Client: The target is an ABC transporter ATP-binding protein from Bacteroidota, possibly one domain of it. Target sequence: MVRIGNYSKSYNHRLVLQVPALELETGIYWLKGENGSGKTTFLKSVAGLLPFEGTIAVQGVSIKKNPINYRQLVSYAEAEPLYPTFLTGDDLLKFYRQTRKADSSQINTLAEALGVSNYSQHKIGAYSSGMAKKLSLVLAFTGAPKLILLDEPFITLDDHSQQILTNLIADVAQQGITFIISSHQPFEALLPVALAVANQTITPQPALC
The binder is a minibinder. Starting sequence: KKKKIITNITKIVIKILIKVRGNPEKYKIALKLFQIFLEDIEEKDDDNEEEEEEEEERFIKLIWQLLLK

Predicted starting complex, target first:
Amino acid sequence: MVRIGNYSKSYNHRLVLQVPALELETGIYWLKGENGSGKTTFLKSVAGLLPFEGTIAVQGVSIKKNPINYRQLVSYAEAEPLYPTFLTGDDLLKFYRQTRKADSSQINTLAEALGVSNYSQHKIGAYSSGMAKKLSLVLAFTGAPKLILLDEPFITLDDHSQQILTNLIADVAQQGITFIISSHQPFEALLPVALAVANQTITPQPALC
Amino acid sequence: KKKKIITNITKIVIKILIKVRGNPEKYKIALKLFQIFLEDIEEKDDDNEEEEEEEEERFIKLIWQLLLK
């Protein structure tokens, strides 16, 4: 469960986003809105990568009061992941396994499911954008996060990989993991609850009734 | 140009090693990453200065995400 109170983010005194109150139960959420509406700003704030006014807590753990424990609960995959080109995918998989204290079977299963194990021995400088994206997704699922934030996770993936990712999200969500996913592409098979990002705020979209 | 990049990265890595010296696992990872970075720099052509600045930025970001988070 995600709890947000009196959140605001500004750059150079220009308000980007203001969220007075938002509570999310466990589930899959679609963060929808136009480019520049504040989707990435919101995701980065929840990921603990940006300073902000107000409060954000995940499972009762406040990012401002207990940042180390908070960051263990939340993972984030960027829209355009950039890694040092001289490292291999295997290097990153090893380092993230070690720092996230993950089981080696978990990360190997993730890497195989998304096809990363087919090229992870090669330097990242030789990766396509789709290859780098798949690597970043494996890293975001690594460990024991309770909230996974995905910024445009479906772009650059072929149809087969999009289906694998959709199935992975479904399986992990069934284990009680919450997702907030920014996407211009619909992913209705996961039955997400829409969160509209518009007018400098975020509102749950009600079901048509 | 290689010498300037190595000097800048060495200063950053030393600060990180000091911060993580109480965590043996993170300390070893920091040393390994620095070793790999230095080996890569020695293999590169000095003529590609902009590409090396982008690598430095990616490397610093990765170290931060892995070790200081």
């Amino acid at each position: 469960m995600v709890r947000i109170g009196n959140y605001s983010k500004s750059y150079n005194h220009r308000l980007v986003l203001q969220v007075p109150a938002l509570e999310l139960e466990t589930g899959i959420y679609w963060l929808k809105g136009e480019n520049g509406s504040g989707k990435t700003t919101f995701l980065k704030s929840v990921a603990g990568l940006l300073p902000f006014e107000g409060t954000i807590a995940v499972q009762g753990v406040s990012i401002k009061k207990n940042p180390i424990n908070y960051r263990q609960l939340v993972s984030y995959a960027e829209a355009e992941p950039l890694y040092p080109t001289f490292l291999t995918g295997d290097d990153l998989l090893k380092f993230y396994r070690q720092t996230r204290k993950a089981d080696s079977s978990q990360i190997n299963t993730l890497a195989e499911a998304l096809g990363v194990s087919n090229y992870s021995q090669h330097k990242i400088g030789a990766y396509s954008s789709g290859m780098a994206k798949k690597l970043s997704l494996v890293l975001a699922f690594t460990g024991a996060p309770k909230l996974i934030l995905l910024d445009e996770p479906f772009i650059t993936l072929d149809d087969h990989s999009q289906q694998i990712l959709t199935n992975l999200i479904a399986d992990v969500a069934q284990q009680g993991i919450t997702f907030i996913i920014s996407s211009h592409q619909p992913f209705e098979a996961l039955l997400p609850v829409a969160l509209a990002v518009a007018n400098q705020t975020i509102t749950p979209q009600p079901a048509l009734c | 140009k290689k010498k300037k990049i190595i000097t800048n990265i060495t200063k950053i890595v030393i600060k990180i090693l000091i911060k993580v010296r109480g965590n043996p696992e993170k300390y070893k990872i920091a040393l390994k990453l620095f070793q790999i970075f230095l080996e890569d720099i020695e293999e590169k052509d000095d003529d590609n200065e902009e590409e090396e600045e982008e690598e430095e930025e990616r490397f610093i970001k990765l170290i931060w995400q892995l070790l200081l988070k």
The structures and binding effects discussed here are all computed, not measured; they are plausible, but only predictions.
Take the variant E25D + I36M + E55M first. On the binder's helix 2, E25 just grazes the target's Q98 and I36 packs against F86 and L87. On helix 3, E55 packs on P84 and T85 and hydrogen-bonds to T85, backbone included. Is the interaction likely to be reinforced by these swaps?

Consultant: No, likely undermined. The model finds no pose for this variant that can be trusted, so there are no new contacts to read. Methionine can't replace the hydrogen bonds of E55's charged side chain, which may contribute, but three swaps together leave the blame undivided. The starting design remains the current lead.

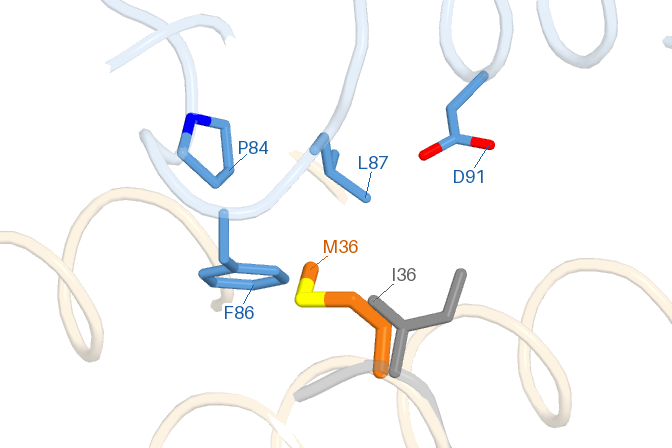
Close-up of I36M laid onto the earlier design's pose, with the old side chain gray, the new one orange and the target's P84, F86, L87 and D91 blue. The close-ups each come from a single predicted structure, whose polar contacts are dashed; the discussion ignores those that don't recur across predictions.

Client: Now I36V alone, at that same helix 2 position facing the target's F86 and L87. Which better describes the variant: a stronger binder than the current lead, or a weaker one?

Consultant: A weaker one, by prediction. Once more the complex doesn't settle into a reliable pose. Valine is as greasy as isoleucine but smaller, so it probably fills less of the space beside F86 and L87. I36 stays.

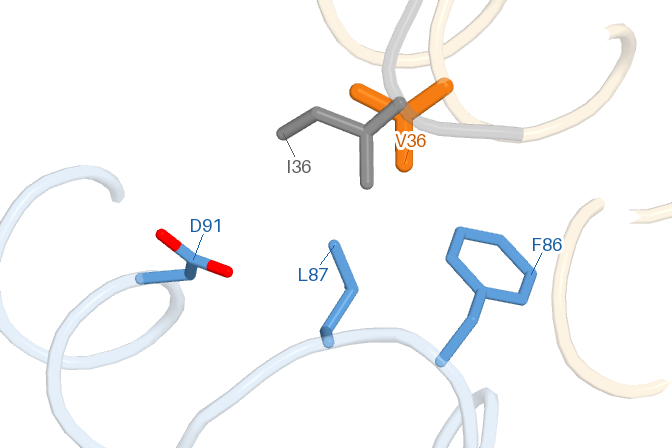
Close-up of I36V, with the target's F86, L87 and D91.

Client: Next, L33R. L33 is also on helix 2, packed between the target's L87 and F95. Rate the swap as positive, negative, or null for affinity.

Consultant: Negative, most likely. The placement of this variant can't be trusted either. The likely reason is polarity: arginine puts a charge where leucine was covering two hydrophobic target residues. The lead is unchanged.

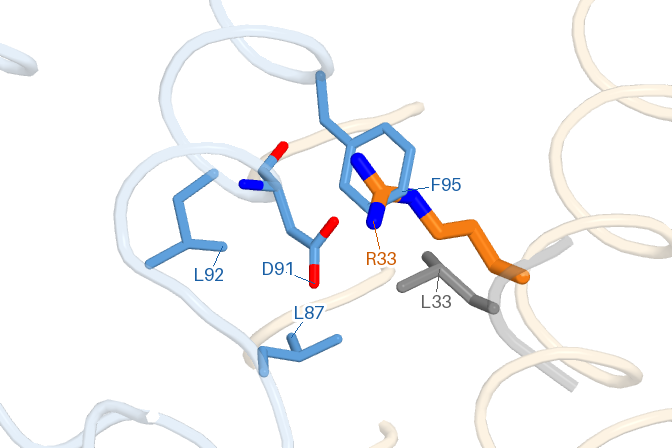
Close-up of L33R laid onto the earlier design's pose, with the target's L87, D91, L92 and F95.

Client: What about E56L? E56 is on helix 3 and has no steady contact with the target. If the swap were made, would binding suffer?

Consultant: No, binding is predicted to improve. L56 doesn't reach the target steadily either, so the contacts give no explanation for the gain. E56L is carried forward, and the variant becomes the current lead.

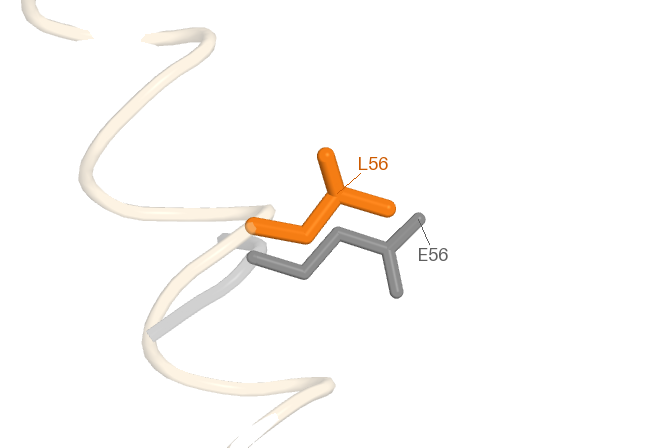
Close-up of E56L, where no target residue is close enough to be drawn.

Client: Back to helix 2 for I29M. I29 packs on the target's F95 and Q98. True or false: compared with the current lead, this swap changes binding very little.

Consultant: False; binding is expected to deteriorate. The model offers no dependable pose. Both side chains are hydrophobic, so the trouble may lie in shape, methionine being longer and more flexible. I29 is kept.

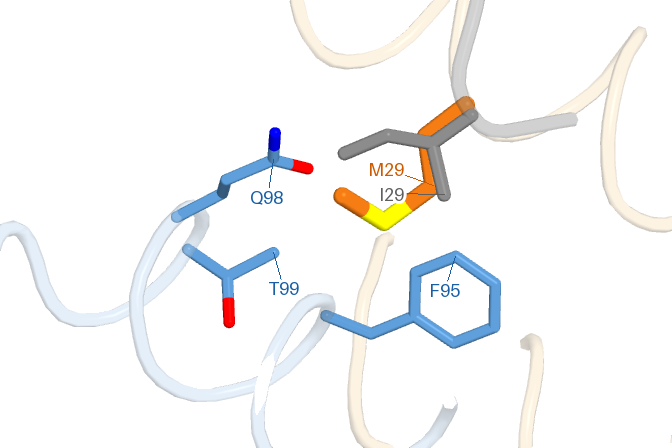
Close-up of I29M, with the target's F95, Q98 and T99.

Client: K69Q is at the binder's C-terminal end. K69 packs on the target's R71 and lies close to R100, another positive charge. Is the interaction likely to be reinforced by the swap?

Consultant: Yes, likely reinforced. Q69 still packs on R71, but being neutral it no longer repels R100, which is the probable benefit. Elsewhere, the binder's E43 gains a salt bridge with the target's K123. K69Q joins the current lead.

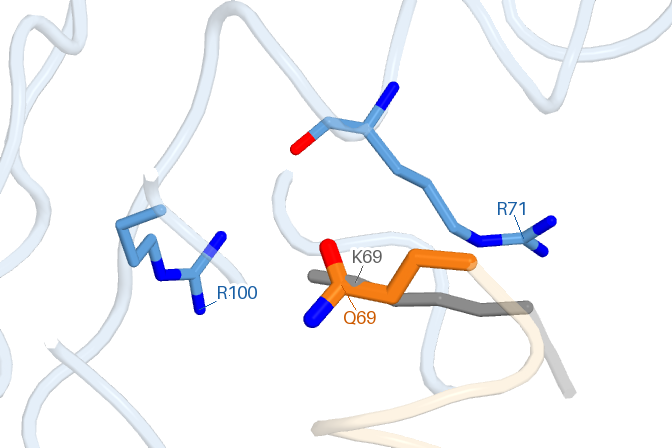
Close-up of K69Q, with the target's R71 and R100.

Client: Then R58E, on helix 3. R58 lies across the target's L82, Y83 and P84. Which better describes the variant: a stronger binder than the current lead, or a weaker one?

Consultant: A much weaker one, according to the predictions. No credible pose emerges. Glutamate is shorter and carries the opposite charge, so it probably can't cover that loop as arginine does. R58 stays.

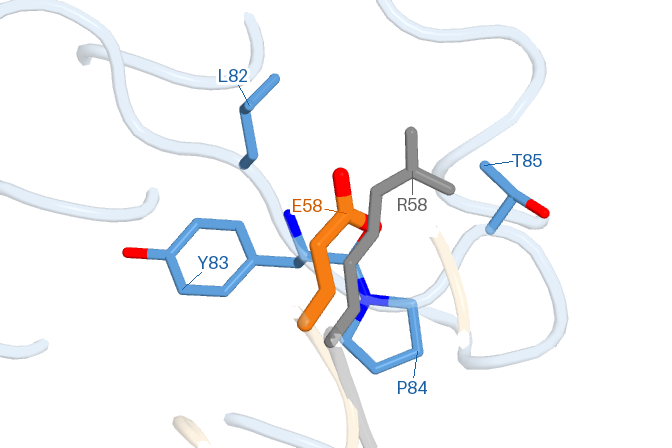
Close-up of R58E, with the target's L82, Y83, P84 and T85.

Client: Consider T7N + I36K. T7, on helix 1, has no steady target contact; I36 still packs on the target's F86 and L87. Positive, negative, or null for affinity?

Consultant: Positive, most likely. K36 keeps the packing on F86 and L87 and adds a salt bridge with the target's D91. That new charge pair is the likely reason, since N7 touches nothing steadily, though T7N was not tested apart. Both swaps go into the current lead.

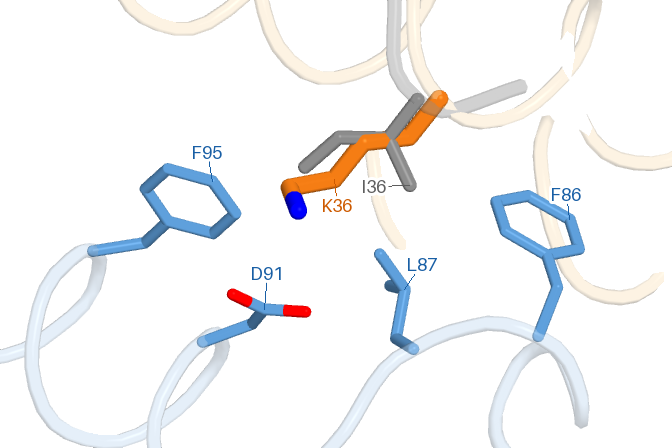
Close-up of I36K, with the target's F86, L87, D91 and F95.

Client: One turn back along helix 2, K32 packs on the target's F95 but sits near K94, like charge against like. If K32E were made, would binding suffer?

Consultant: No, binding is predicted to improve. E32 still packs on F95 and now forms a salt bridge with K94. Attraction has replaced repulsion there, which probably outweighs E32's new closeness to the target's negative D91. K32E is carried forward in the current lead.

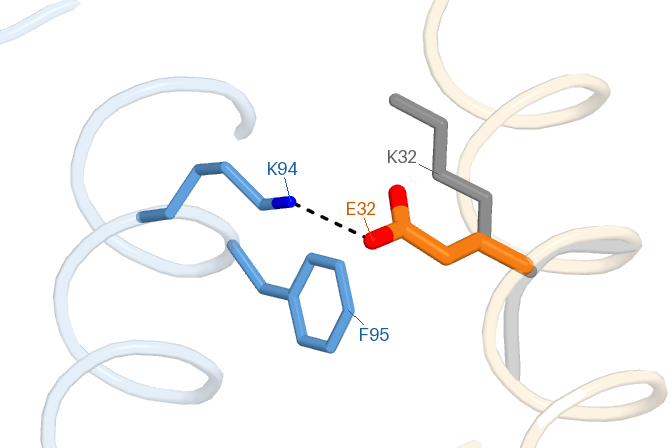
Close-up of K32E, with the target's K94 and F95.

Client: D40Y is further along helix 2, where D40 packs on the target's F86. True or false: compared with the current lead, this swap changes binding very little.

Consultant: True, as far as the predictions go. Y40 packs on F86 as well, while the binder's E55 loses its packing on P84. An aromatic side chain might have been expected to suit F86 better, but no net gain shows. D40 is retained.

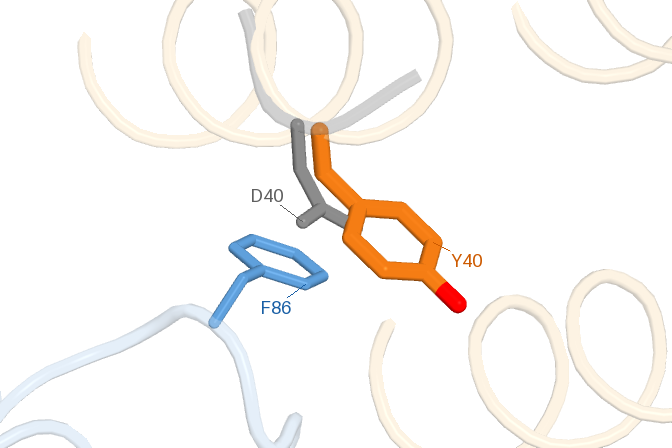
Close-up of D40Y, with the target's F86.

Client: Now three together: F37Y + E55R + K61E. F37, on helix 2, packs on the target's F86. On helix 3, E55 packs on P84, T85 and F86 and hydrogen-bonds to T85, while K61 forms a salt bridge with E78. Is the interaction likely to be reinforced?

Consultant: No, likely undermined, and badly. Y37 still packs on F86, but R55 has no steady target contact and E61 now faces E78 with the same charge. R58 gains a hydrogen bond to the backbone of Y83, while L66 loses T99. The lost T85 bonds and the new repulsion are both plausible causes, and this variant can't separate them. None of the three is adopted.

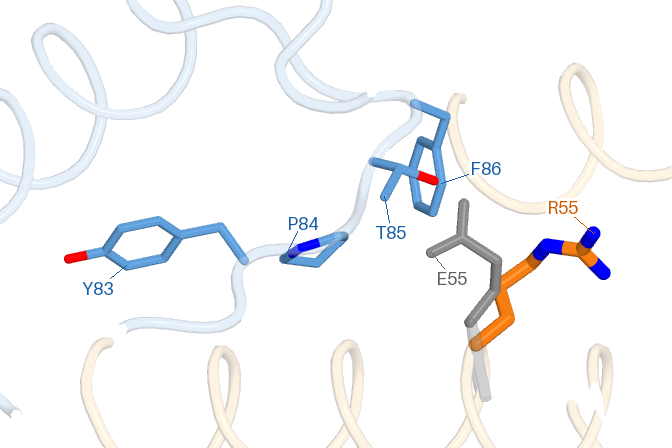
Close-up of E55R, with the target's Y83, P84, T85 and F86.

Client: Another triple: E25I + L62F + Q65R. E25 packs on the target's Q98. On helix 3, L62 packs on P84 and L92, and Q65 only brushes E78 and Y96. Which better describes the variant: a stronger binder than the current lead, or a weaker one?

Consultant: A stronger binder, by prediction. I25 merely grazes Q98. F62 spreads over Y83, P84, L87 and L92, and R65 packs on L49, hydrogen-bonds to the backbone of Y76 and forms a salt bridge with E78. K61 gives up its own salt bridge with E78, R58 loses P84, and F59 gains it. The larger aromatic and the new charge pair are likely contributors, but the credit can't be divided. All three swaps enter the current lead.

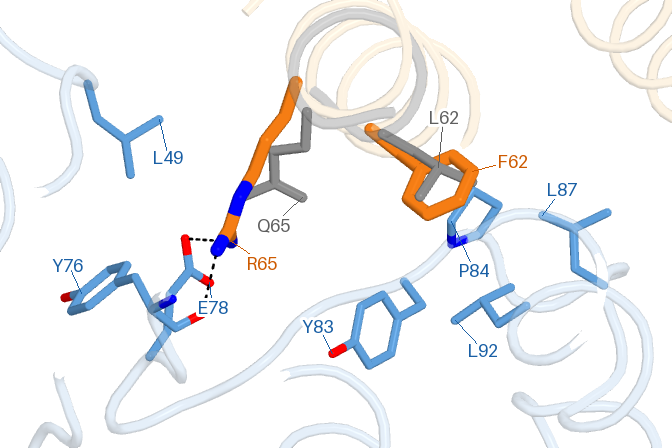
Close-up of L62F and Q65R, with the target's L49, Y76, E78, Y83, P84, L87 and L92.

Client: Take F37M, on helix 2 against the target's F86. Positive, negative, or null for affinity?

Consultant: Null, most likely. M37 packs on F86 too. Both side chains are large and hydrophobic, which probably explains why the exchange costs nothing. The lead keeps F37.

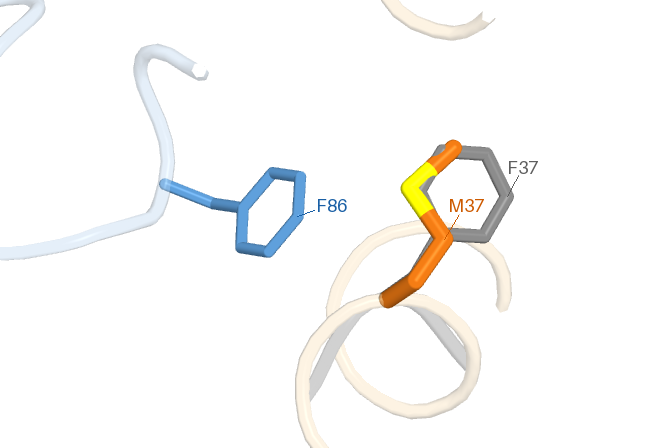
Close-up of F37M, with the target's F86.

Client: And E53K, near the start of helix 3, where E53 has no steady target contact? If it were made, would binding suffer?

Consultant: No, it is predicted to hold steady. K53 finds no steady contact either, so even a reversed charge seems to matter little here. E53 remains.

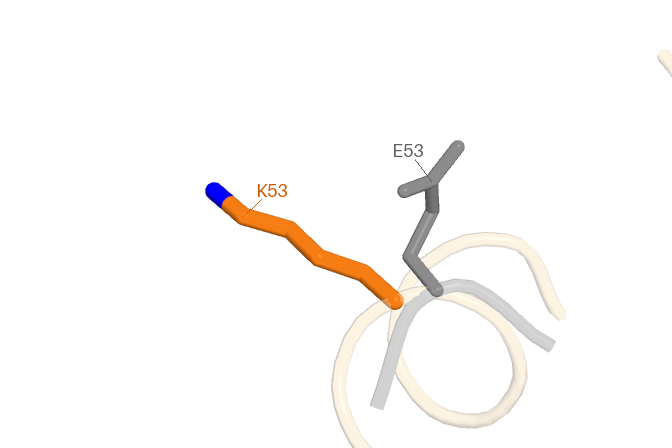
Close-up of E53K, where no target residue is close enough to be drawn.

Client: E55D keeps the charge on helix 3. E55 packs on the target's P84, T85 and F86 and hydrogen-bonds to T85, backbone included. True or false: compared with the current lead, the swap changes binding very little.

Consultant: False; binding is expected to deteriorate. D55 scarcely meets T85, and the rest of those contacts go. The charge is the same, so the shorter side chain is the likely problem. E55 stays.

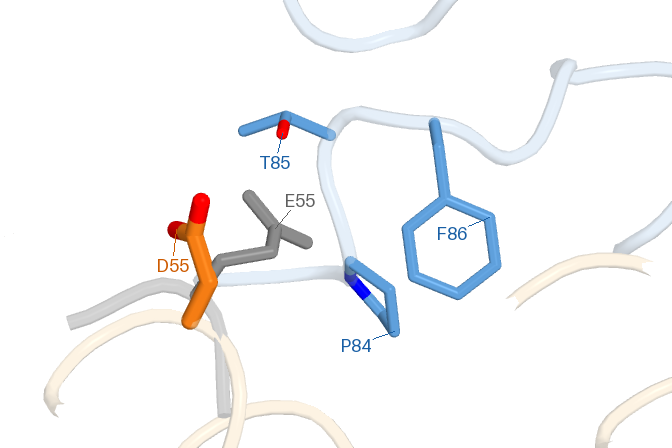
Close-up of E55D, with the target's P84, T85 and F86.

Client: Next is K19R + D40Y + I41L. K19, on helix 1, and I41, on helix 2, have no steady target contact; D40 packs on F86. Is the interaction likely to be reinforced?

Consultant: No, likely left as is. Y40 packs on F86 just as D40 does, and neither R19 nor L41 makes steady contact. The swaps change little at the interface, which fits the flat result. The lead is unaltered.

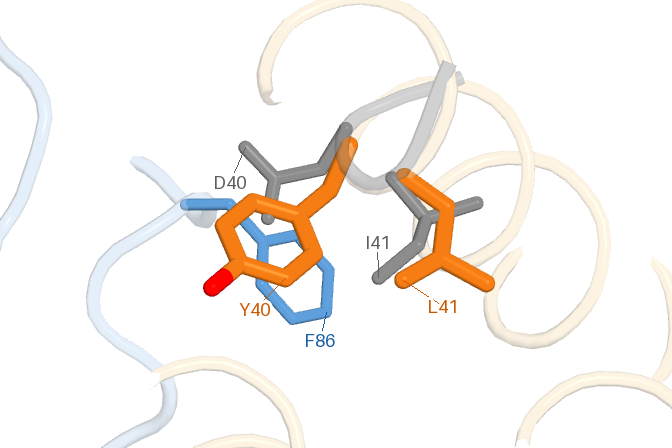
Close-up of D40Y and I41L, with the target's F86.

Client: F62H is on helix 3, where F62 packs on the target's Y83, P84, L87 and L92. Which better describes the variant: a stronger binder than the current lead, or a weaker one?

Consultant: A far weaker one, by prediction. H62 still packs on Y83, P84 and L92 and picks up Y96, but it loses L87. Histidine is more polar than phenylalanine, so it probably suits this greasy patch poorly. F62 is kept.

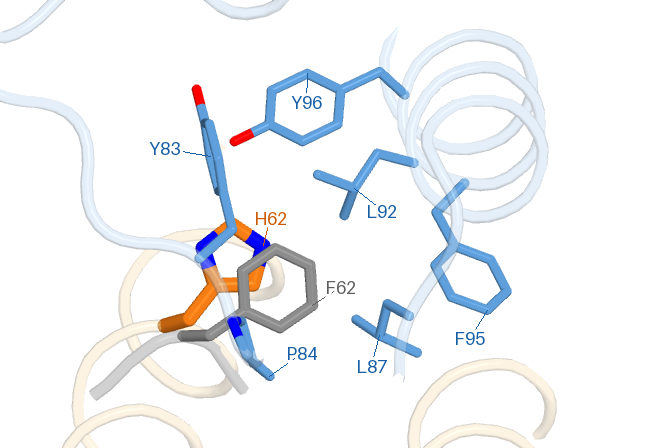
Close-up of F62H, with the target's Y83, P84, L87, L92, F95 and Y96.

Client: Consider E32G + D40S + E55D. E32 packs on the target's F95 and pairs with K94, though D91 is close; D40 packs on F86; E55 packs on P84, T85 and F86 and hydrogen-bonds to T85. Positive, negative, or null for affinity?

Consultant: Negative, most likely, and by a wide margin. G32 has no steady contact, so the salt bridge with K94 is gone. S40 still packs on F86. D55 keeps its hydrogen bonds to T85 but not its packing on P84 and F86. Losing a charged side chain at 32 probably hurts, as may the shorter one at 55, but their shares can't be told apart. The lead stands.

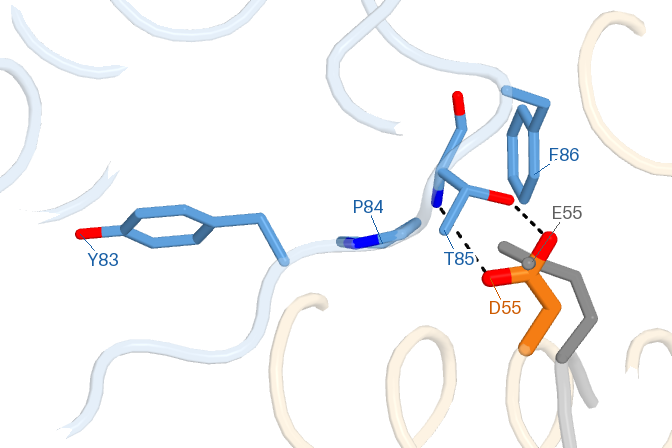
Close-up of E55D, with the target's Y83, P84, T85 and F86.

Client: Which design comes out best overall, and what does it carry?

Consultant: The current lead, predicted to bind far better than the starting design. It carries T7N, E25I, K32E, I36K, E56L, L62F, Q65R and K69Q. Final sequence: KKKKIINNITKIVIKILIKVRGNPIKYKIALELFQKFLEDIEEKDDDNEEEEEEELERFIKFIWRLLLQ

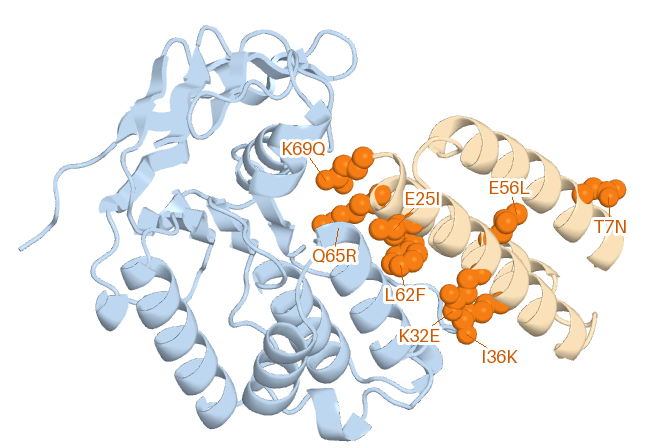
The whole final complex, with the target pale blue, the binder pale orange and the side chains that differ from the start as orange spheres.

Client: So what does this target want from a binder?

Consultant: The predictions favor two helices that match grease with grease and charge with opposite charge. On helix 2, keep isoleucine at 29 and leucine at 33 against F95 and its neighbors; methionine at 29 and arginine at 33 both look harmful. Position 37 needs a large hydrophobic residue for F86, and phenylalanine or methionine serves equally. Position 40 accepts aspartate or tyrosine.

Between them, charge matters. Glutamate at 32 pairs with K94, and lysine at 36 pairs with D91 while still covering F86 and L87. Valine at 36 looks too small.

On helix 3, position 55 wants glutamate, long enough to pack around T85 as well as hydrogen-bond to it; aspartate falls short. Position 58 wants arginine, not glutamate. Position 62 favors phenylalanine over histidine, while its edge over leucine is less certain because that swap came with others. The same doubt covers arginine at 65, though its salt bridge with E78 makes sense. F59 and L66 complete the hydrophobic contact. At 69, neutral glutamine is preferred to lysine near R71 and R100.

Avoid placing a charge against L87 and F95, or like charges face to face without a compensating partner. And stay humble about position 56: leucine is predicted to help there, yet no contact with the target shows why.